User: The target is an HTH gntR-type domain-containing protein.

Target sequence: MKINFNNRDPVYVQVIRYFKEQIAIGNLGAGQEIPSRRELASMLKINPNTAQRAYKEMEEQGLIHTERNHPSRITNDEAILGKLRSELIVEAVDSFVESIRAINVPVEEILTLVKDKYTSTEQGRMEAE

Starting nanobody, numbered sequentially along the chain: QVQLVESGGGLAKPGGSLRLSCVATGTNLSERLVGWYRQAPGKDRELVAEINVFDITNYADSVKGRFTISRDDAKNAVYLQMSDLKSEDTAVYYCNIKTRRWVGGKQKPYYYWGQGTRVTVSS

Predicted complex (target, then binder):
């Protein structure tokens, strides 16, 4: 279990992003059981209230469900699951654009830099054989 | 390149035990959804057990209480401990990683498979 927390984003946001990423790459699927809030906090060495907030927000988004006296599980709603990759991409692009908006970089220069950075990374080979 | 190598299969008597091993290269199993599947002669391949990134396990009803999946991060290995073996457990057992691949503008399930290890349970 590995999350490398940054100091720019709230921890509970990063936990939510981790779950969405794991679903998008196929490591978590519909109906799969996930840890309790306390178990997750212990695994990640984070405040239990942070884990609780992350779970509350994922439940409000319909991403997870918890029935009384049962473990929490990933939703079976394929419409929600099917959109996660595009949502993650759009969210990252929005954050990037907002962070550089005041610099007034020409769009062609932005596109070139993004292309160069993306094609030089090993991260794009998640399905390497 | 992802490679999965199963071992530990063989011949067992009913009520006996075997331990299957799956060792991976090219990927870190602690970060993957890893499963054991089996295929008996004339039947479709079926899920036996799986372990997710939280070490939470899921078992086929036919093996609950008899089989245990576990992970050894140091050896980059996943195991299937089989107990109280029955003739119905006779099959080739495959280690698997489930991922998703981008194909034709869509993301689709993709599985990495080992070569399999044969388990025979007979009196």
């Amino acid at each position: 279990m590995k999350i490398n927390f940054n100091n720019r984003d709230p921890v509970y946001v990063q936990v939510i992003r981790y779950f969405k990423e794991q679903i998008a790459i196929g490591n978590l699927g519909a109906g799969q059981e996930i840890p309790s809030r306390r178990e997750l906090a212990s695994m990640l060495k984070i405040n239990p209230n942070t884990a609780q907030r992350a779970y509350k927000e994922m439940e409000e988004q319909g991403l997870i469900h918890t029935e009384r006296n049962h473990p929490s599980r990933i939703t079976n709603d394929e419409a929600i699951l099917g959109k996660l990759r595009s949502e993650l991409i759009v969210e990252a692009v929005d954050s990037f654009v907002e962070s550089i908006r005041a610099i007034n970089v020409p769009v062609e220069e932005i596109l070139t830099l993004v292309k160069d950075k993306y094609t030089s990374t090993e991260q794009g080979r998640m399905e390497a054989e | 390149q992802v490679q999965l190598v199963e071992s530990g299969g063989g011949l067992a008597k009913p009520g006996g035990s075997l331990r299957l091993s799956c060792v991976a290269t090219g990927t870190n199993l602690s970060e993957r959804l890893v499963g054991w599947y089996r295929q008996a002669p004339g039947k479709d391949r079926e899920l036996v057990a799986e372990i997710n990134v939280f070490d939470i396990t899921n078992y086929a009803d036919s093996v609950k209480g008899r089989f245990t999946i576990s992970r050894d991060d140091a050896k980059n290995a996943v195991y299937l401990q089989m107990s109280d073996l029955k003739s119905e457990d006779t099959a080739v057992y495959y280690c698997n990683i489930k991922t998703r691949r981008w194909v034709g503008g869509k993301q689709k399930p993709y599985y990495y498979w080992g070569q399999g290890t044969r388990v025979t349970v007979s009196s």

Advisor: All structures and effects on binding here are computed predictions, not measurements.

User: Is mutating the binder's Phe54 to Trp and Tyr110 to Gln an upgrade?

Advisor: No, a predicted downgrade. Phe54, in CDR2, sits among the target's Met1, Tyr18, Phe19, Leu28, Ile34, Pro35 and Met43, while Tyr110, in CDR3, rests against target Glu129. The variant has no reliable pose. Trp may be too bulky for that hydrophobic pocket, but either mutation could be responsible.

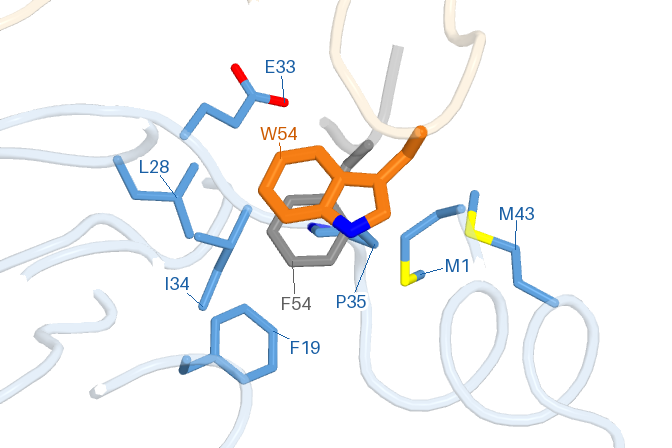
Phe54 to Trp near target Phe19, Leu28 and Ile34, with the old side chain gray, the new one orange and target residues blue. Dashes in these pictures mark polar contacts in a single prediction; the text goes by what most predictions agree on, which may be fewer bonds.

User: Would Arg100 to Gly with Trp102 to Tyr bind less well than the incumbent?

Advisor: No, about as well by prediction, so the starting design stays. In CDR3, Gly100 keeps the backbone hydrogen bond to target Ile25, and Tyr102 lies against target Arg85 as Trp did. Arg100's packing on target Ile25 and Gly26 disappears, which suggests its side chain adds little.

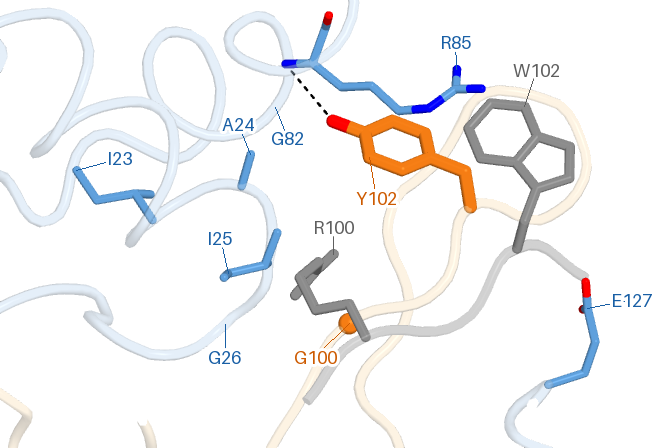
Arg100 to Gly and Trp102 to Tyr, with target Ile25, Gly26 and Arg85.

User: With Phe54 to Tyr alone, would the binder lose grip?

Advisor: Yes, its predicted grip loosens sharply, and no dependable pose emerges. Tyr adds only a hydroxyl, so the likely problem is burying a polar group in a snug, greasy pocket.

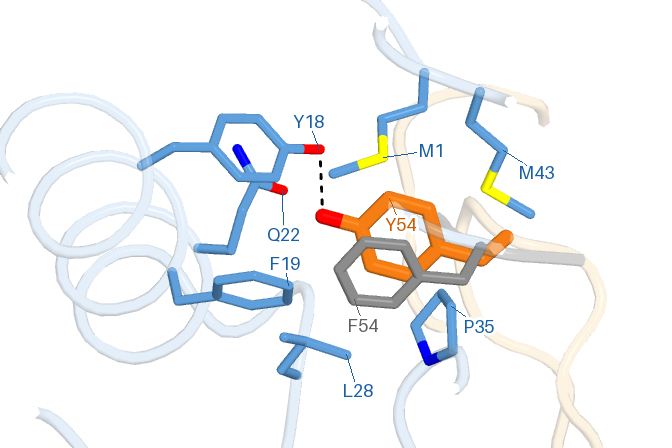
Phe54 to Tyr, with target Tyr18, Phe19 and Met43.

User: Is Leu33 to Val with Phe54 to Thr an upgrade?

Advisor: No, a computed downgrade, again without a trustworthy pose. Leu33, in CDR1, packs against target Asn27 and Gln32 in the incumbent. Both replacements are smaller, and Thr probably leaves the pocket underfilled, though the two effects cannot be separated.

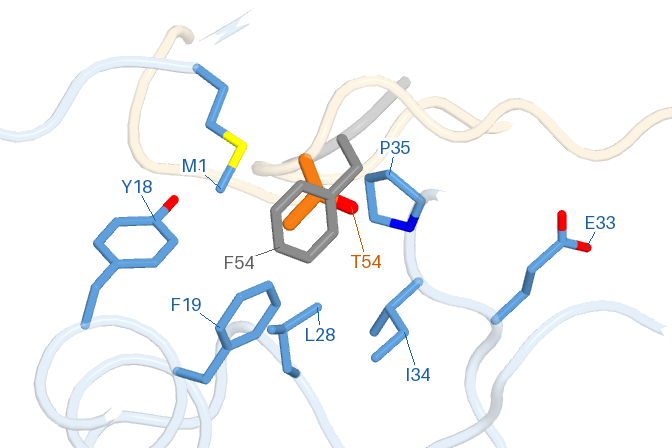
Phe54 to Thr, with target Phe19, Leu28 and Ile34.

User: Would Arg100 to Tyr bind less well than the incumbent?

Advisor: No, it is predicted to bind far better and becomes the incumbent. The pose shifts, and the backbone hydrogen bond moves from target Ile25 to Gly26. Tyr100 lies along the target loop at Gly26, Leu28, Gly29 and Gln32, and hydrogen-bonds to Gln32. A flat ring plausibly suits this stretch because glycines leave the backbone exposed.

Binder Trp102 also gains packing on target Ile23 and a hydrogen bond to the Ala24 backbone, and binder Arg32 bonds to target Asn27. Binder Leu33 and Val53 give up some packing.

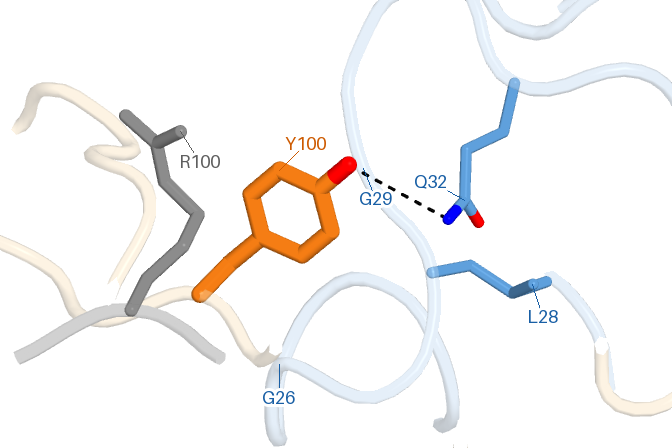
Arg100 to Tyr, with the old binder laid onto the new pose beside target Gly26, Leu28, Gly29 and Gln32.

User: With Ile56 to Leu and Trp102 to Glu, would it lose grip?

Advisor: Yes, the modelled grip weakens greatly, leaving no credible pose. In the incumbent, CDR2's Ile56 touches target Glu33, Ile34 and Pro35, and Trp102 covers target Ile23, Ala24, Leu81, Gly82 and Arg85. A charged Glu seems ill suited to that mostly nonpolar patch, but Leu's different branching may also cost something.

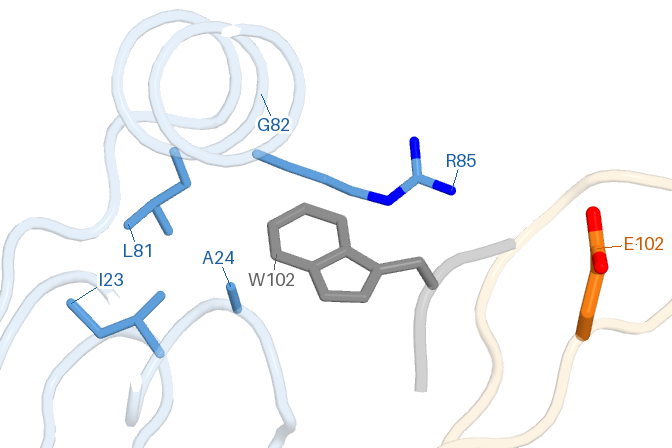
Trp102 to Glu, laid onto the earlier pose, with target Ile23, Ala24, Leu81 and Arg85.

User: Is Tyr100 to Asp an upgrade?

Advisor: No, a large predicted downgrade. The pose shifts, and Asp100 bonds to the backbone of target Ile25, as Arg did, losing the contacts with Gly26, Leu28, Gly29 and Gln32. Binder Trp102 also leaves target Ile23. A short, charged side chain apparently cannot stand in for the ring.

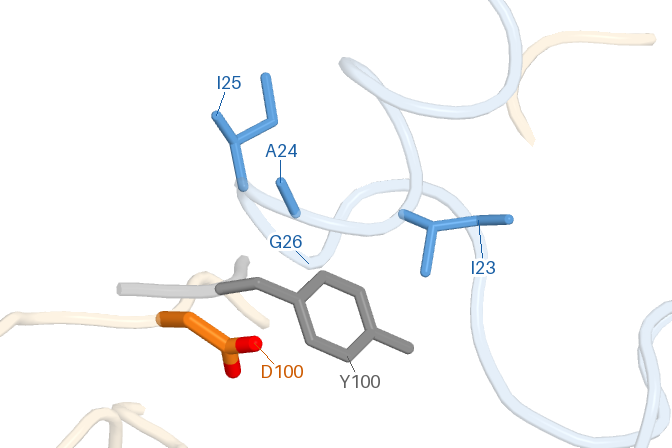
Tyr100 to Asp, with the old binder laid onto the new pose beside target Ile25 and Gly26.

User: Would Arg101 to Asn bind less well than the incumbent?

Advisor: No, it is expected to bind about as well, and the incumbent stays. This CDR3 Arg forms a salt bridge with target Glu129 in the starting design but now only grazes it. Asn makes no lasting contact, so there seems little to lose.

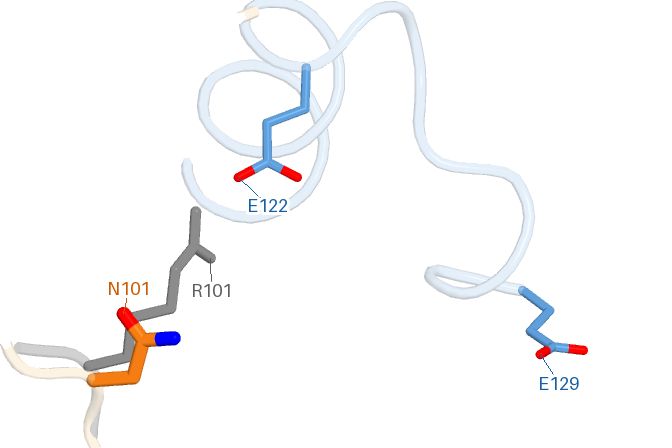
Arg101 to Asn, with target Glu122 and Glu129.

User: With Asn28 to Thr and Arg32 to Lys, would it lose grip?

Advisor: No, its predicted grip tightens, and both CDR1 mutations join the incumbent. Binder Lys32 keeps Arg's hydrogen bond to target Asn27 and adds packing against it. Binder position 28 has no steady target contact as Asn or Thr. The added packing may help, but neither mutation is tested alone.

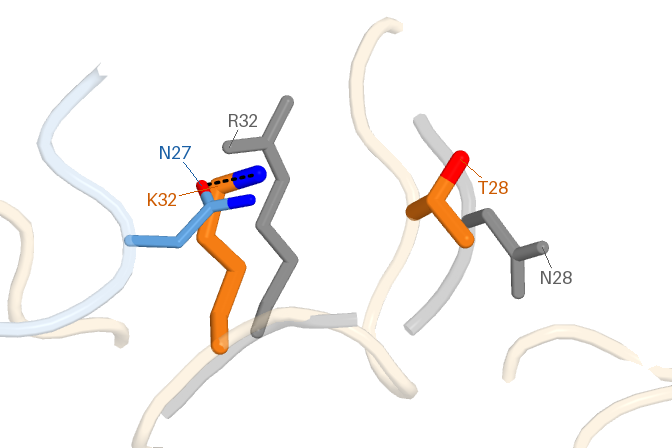
Arg32 to Lys and Asn28 to Thr, with target Asn27.

User: Is Ile56 to Val with Gln107 to Leu an upgrade?

Advisor: No, a steep downgrade in the prediction. CDR3's Gln107 hydrogen-bonds to the backbone of target Ile23, Leu28 and Ala30. Leu has no amide to do this and merely brushes the site. The shorter Val56 keeps target Glu33 and Pro35 but loses Ile34. The missing hydrogen bonds look costly, although both mutations remove contacts.

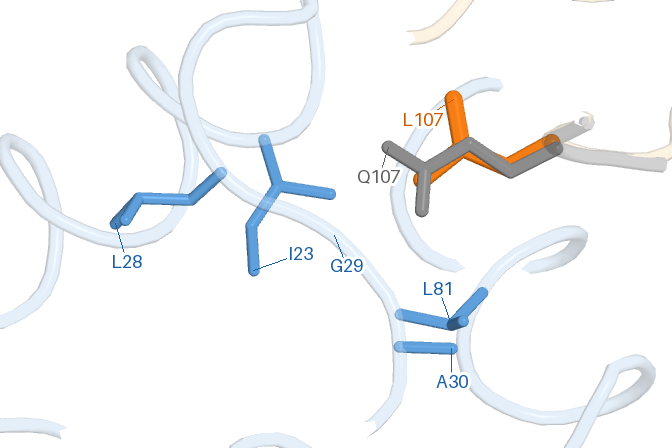
Gln107 to Leu, with target Ile23, Leu28 and Ala30.

User: Would Tyr100 to Gly bind less well than the incumbent?

Advisor: Yes, far less well by prediction. Gly100 hardly reaches target Ile25 and Gly26, and the ring's packing and the bond to target Gln32 vanish. Binder Lys32 also loses its bond to target Asn27. Gly is tolerated in the earlier pair that replaces Arg, presumably because there is no ring to lose there.

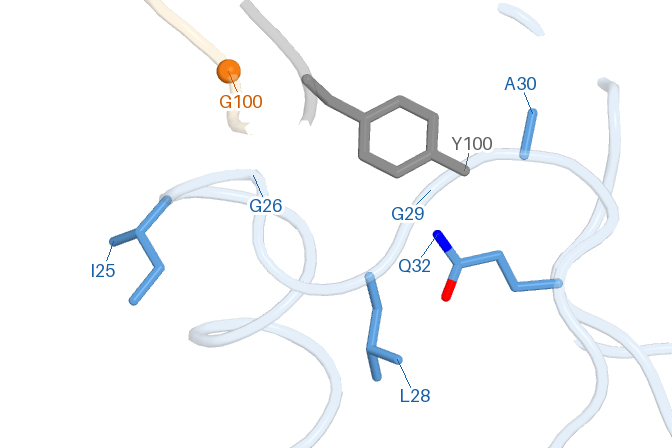
Tyr100 to Gly, with target Ile25, Gly26 and Gln32.

User: With Leu33 to Phe and Phe54 to Leu, would it lose grip?

Advisor: Yes, the computed grip loosens. Binder Phe33 packs against target Gln32, which Leu only skims by now. Leu54 keeps most of the pocket contacts but misses target Met43, and binder Val53 loses its backbone bond to target Met1. Leu may fill the pocket less fully, though Phe33 could share the blame.

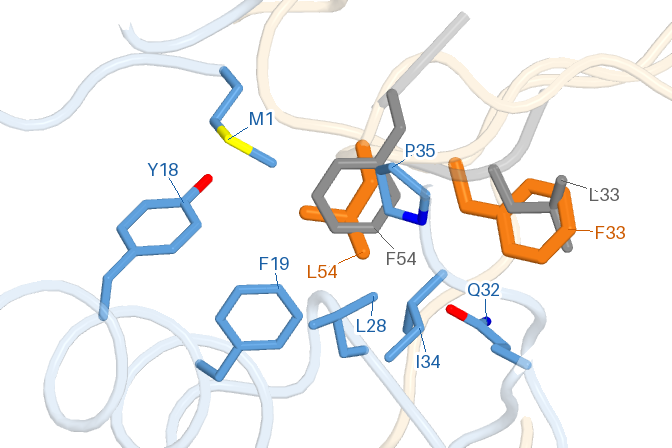
Phe54 to Leu and Leu33 to Phe, with target Phe19, Leu28, Gln32 and Ile34.

User: Is Leu33 to Asp with Asn52 to Ser an upgrade?

Advisor: No, more of a sidegrade in the prediction, so neither is kept. Binder Asp33 gains a hydrogen bond to target Gln32, while Tyr100 loses its contact with that residue. In CDR2, Ser52 gives up Asn's bond to the backbone of target Glu33. The gain and losses may roughly cancel.

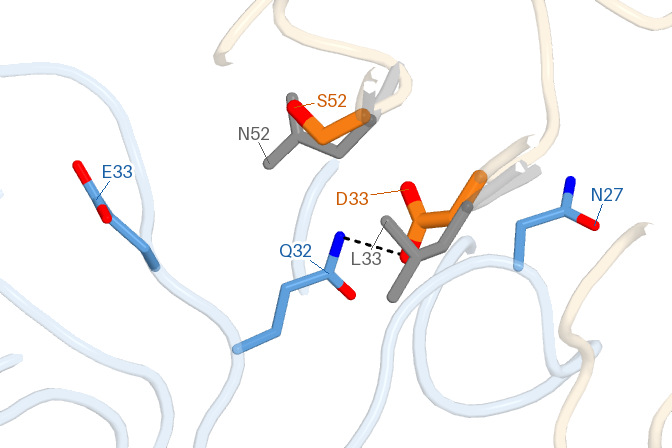
Leu33 to Asp and Asn52 to Ser, with target Gln32 and Glu33.

User: Would Ile56 to Phe bind less well than the incumbent?

Advisor: Yes, it is predicted to bind less well. Phe56 keeps target Pro35 and reaches Glu39, but leaves Glu33 and Ile34. Binder Asn52 also loses its bond to target Glu33. The ring seems too large to settle where Ile fits.

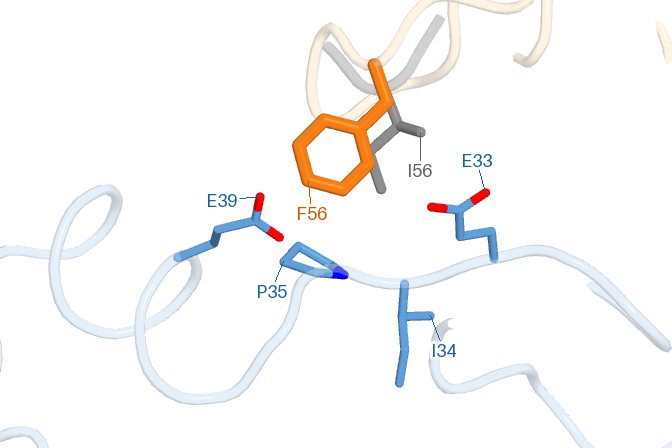
Ile56 to Phe, with target Glu33, Ile34, Pro35 and Glu39.

User: With Val53 to Gln and Asp55 to Glu, would it lose grip?

Advisor: No, its modelled grip tightens, and this variant becomes the incumbent. In CDR2, Gln53 keeps Val's backbone bond to target Met1, and position 55 makes no stable contact either way, so these contacts do not explain the gain. It may be indirect: binder Glu31 now packs on target Met1 and hydrogen-bonds to Tyr18 and the Lys2 backbone, although binder Lys32 loses its bond to target Asn27.

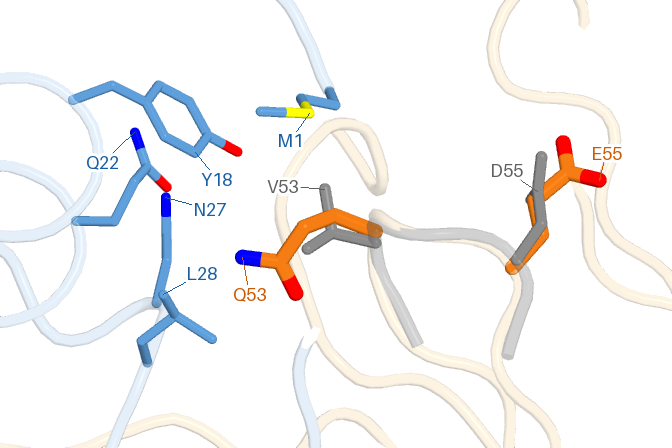
Val53 to Gln and Asp55 to Glu, with target Met1, Tyr18 and Asn27.

User: Which design is best overall, and what does this target want?

Advisor: That last variant, which has a confident modelled interface and is predicted to bind far better than the start. It carries Asn28 to Thr, Arg32 to Lys, Val53 to Gln, Asp55 to Glu and Arg100 to Tyr.

Final sequence: QVQLVESGGGLAKPGGSLRLSCVATGTTLSEKLVGWYRQAPGKDRELVAEINQFEITNYADSVKGRFTISRDDAKNAVYLQMSDLKSEDTAVYYCNIKTYRWVGGKQKPYYYWGQGTRVTVSS

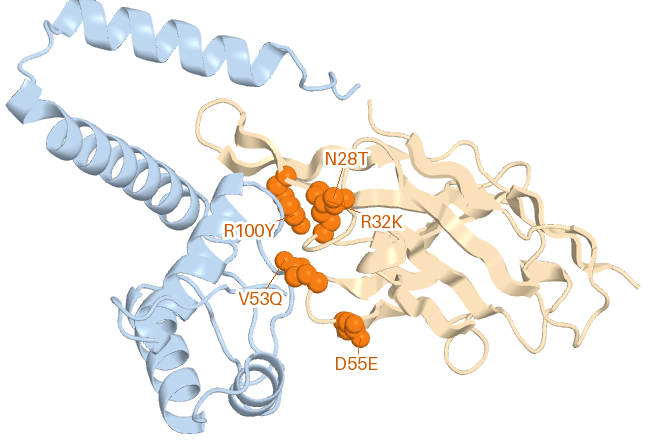
The final complex, with the target pale blue, the binder pale orange and side chains that differ from the start as orange spheres.

The predictions favor two aromatic anchors: Phe54 in the hydrophobic pocket around target Phe19, Leu28 and Met43, and Tyr100 along the target loop from Gly26 to Gln32. Compact, nonpolar Ile56 suits the surface at target Ile34 and Pro35. On evidence from paired mutations, they also favor a large ring at binder position 102, over target Ile23 and Leu81, and an amide at 107 to bond with the target backbone. Binder Glu31 and Lys106 add polar contacts, the latter a salt bridge with target Glu78, though neither is mutated. Binder position 101 appears tolerant.

They disfavor a hydroxyl or a change of size at binder position 54, a small or acidic replacement for Tyr100, a bulky ring at 56 and, less certainly, an acid at 102 or a purely nonpolar side chain at 107.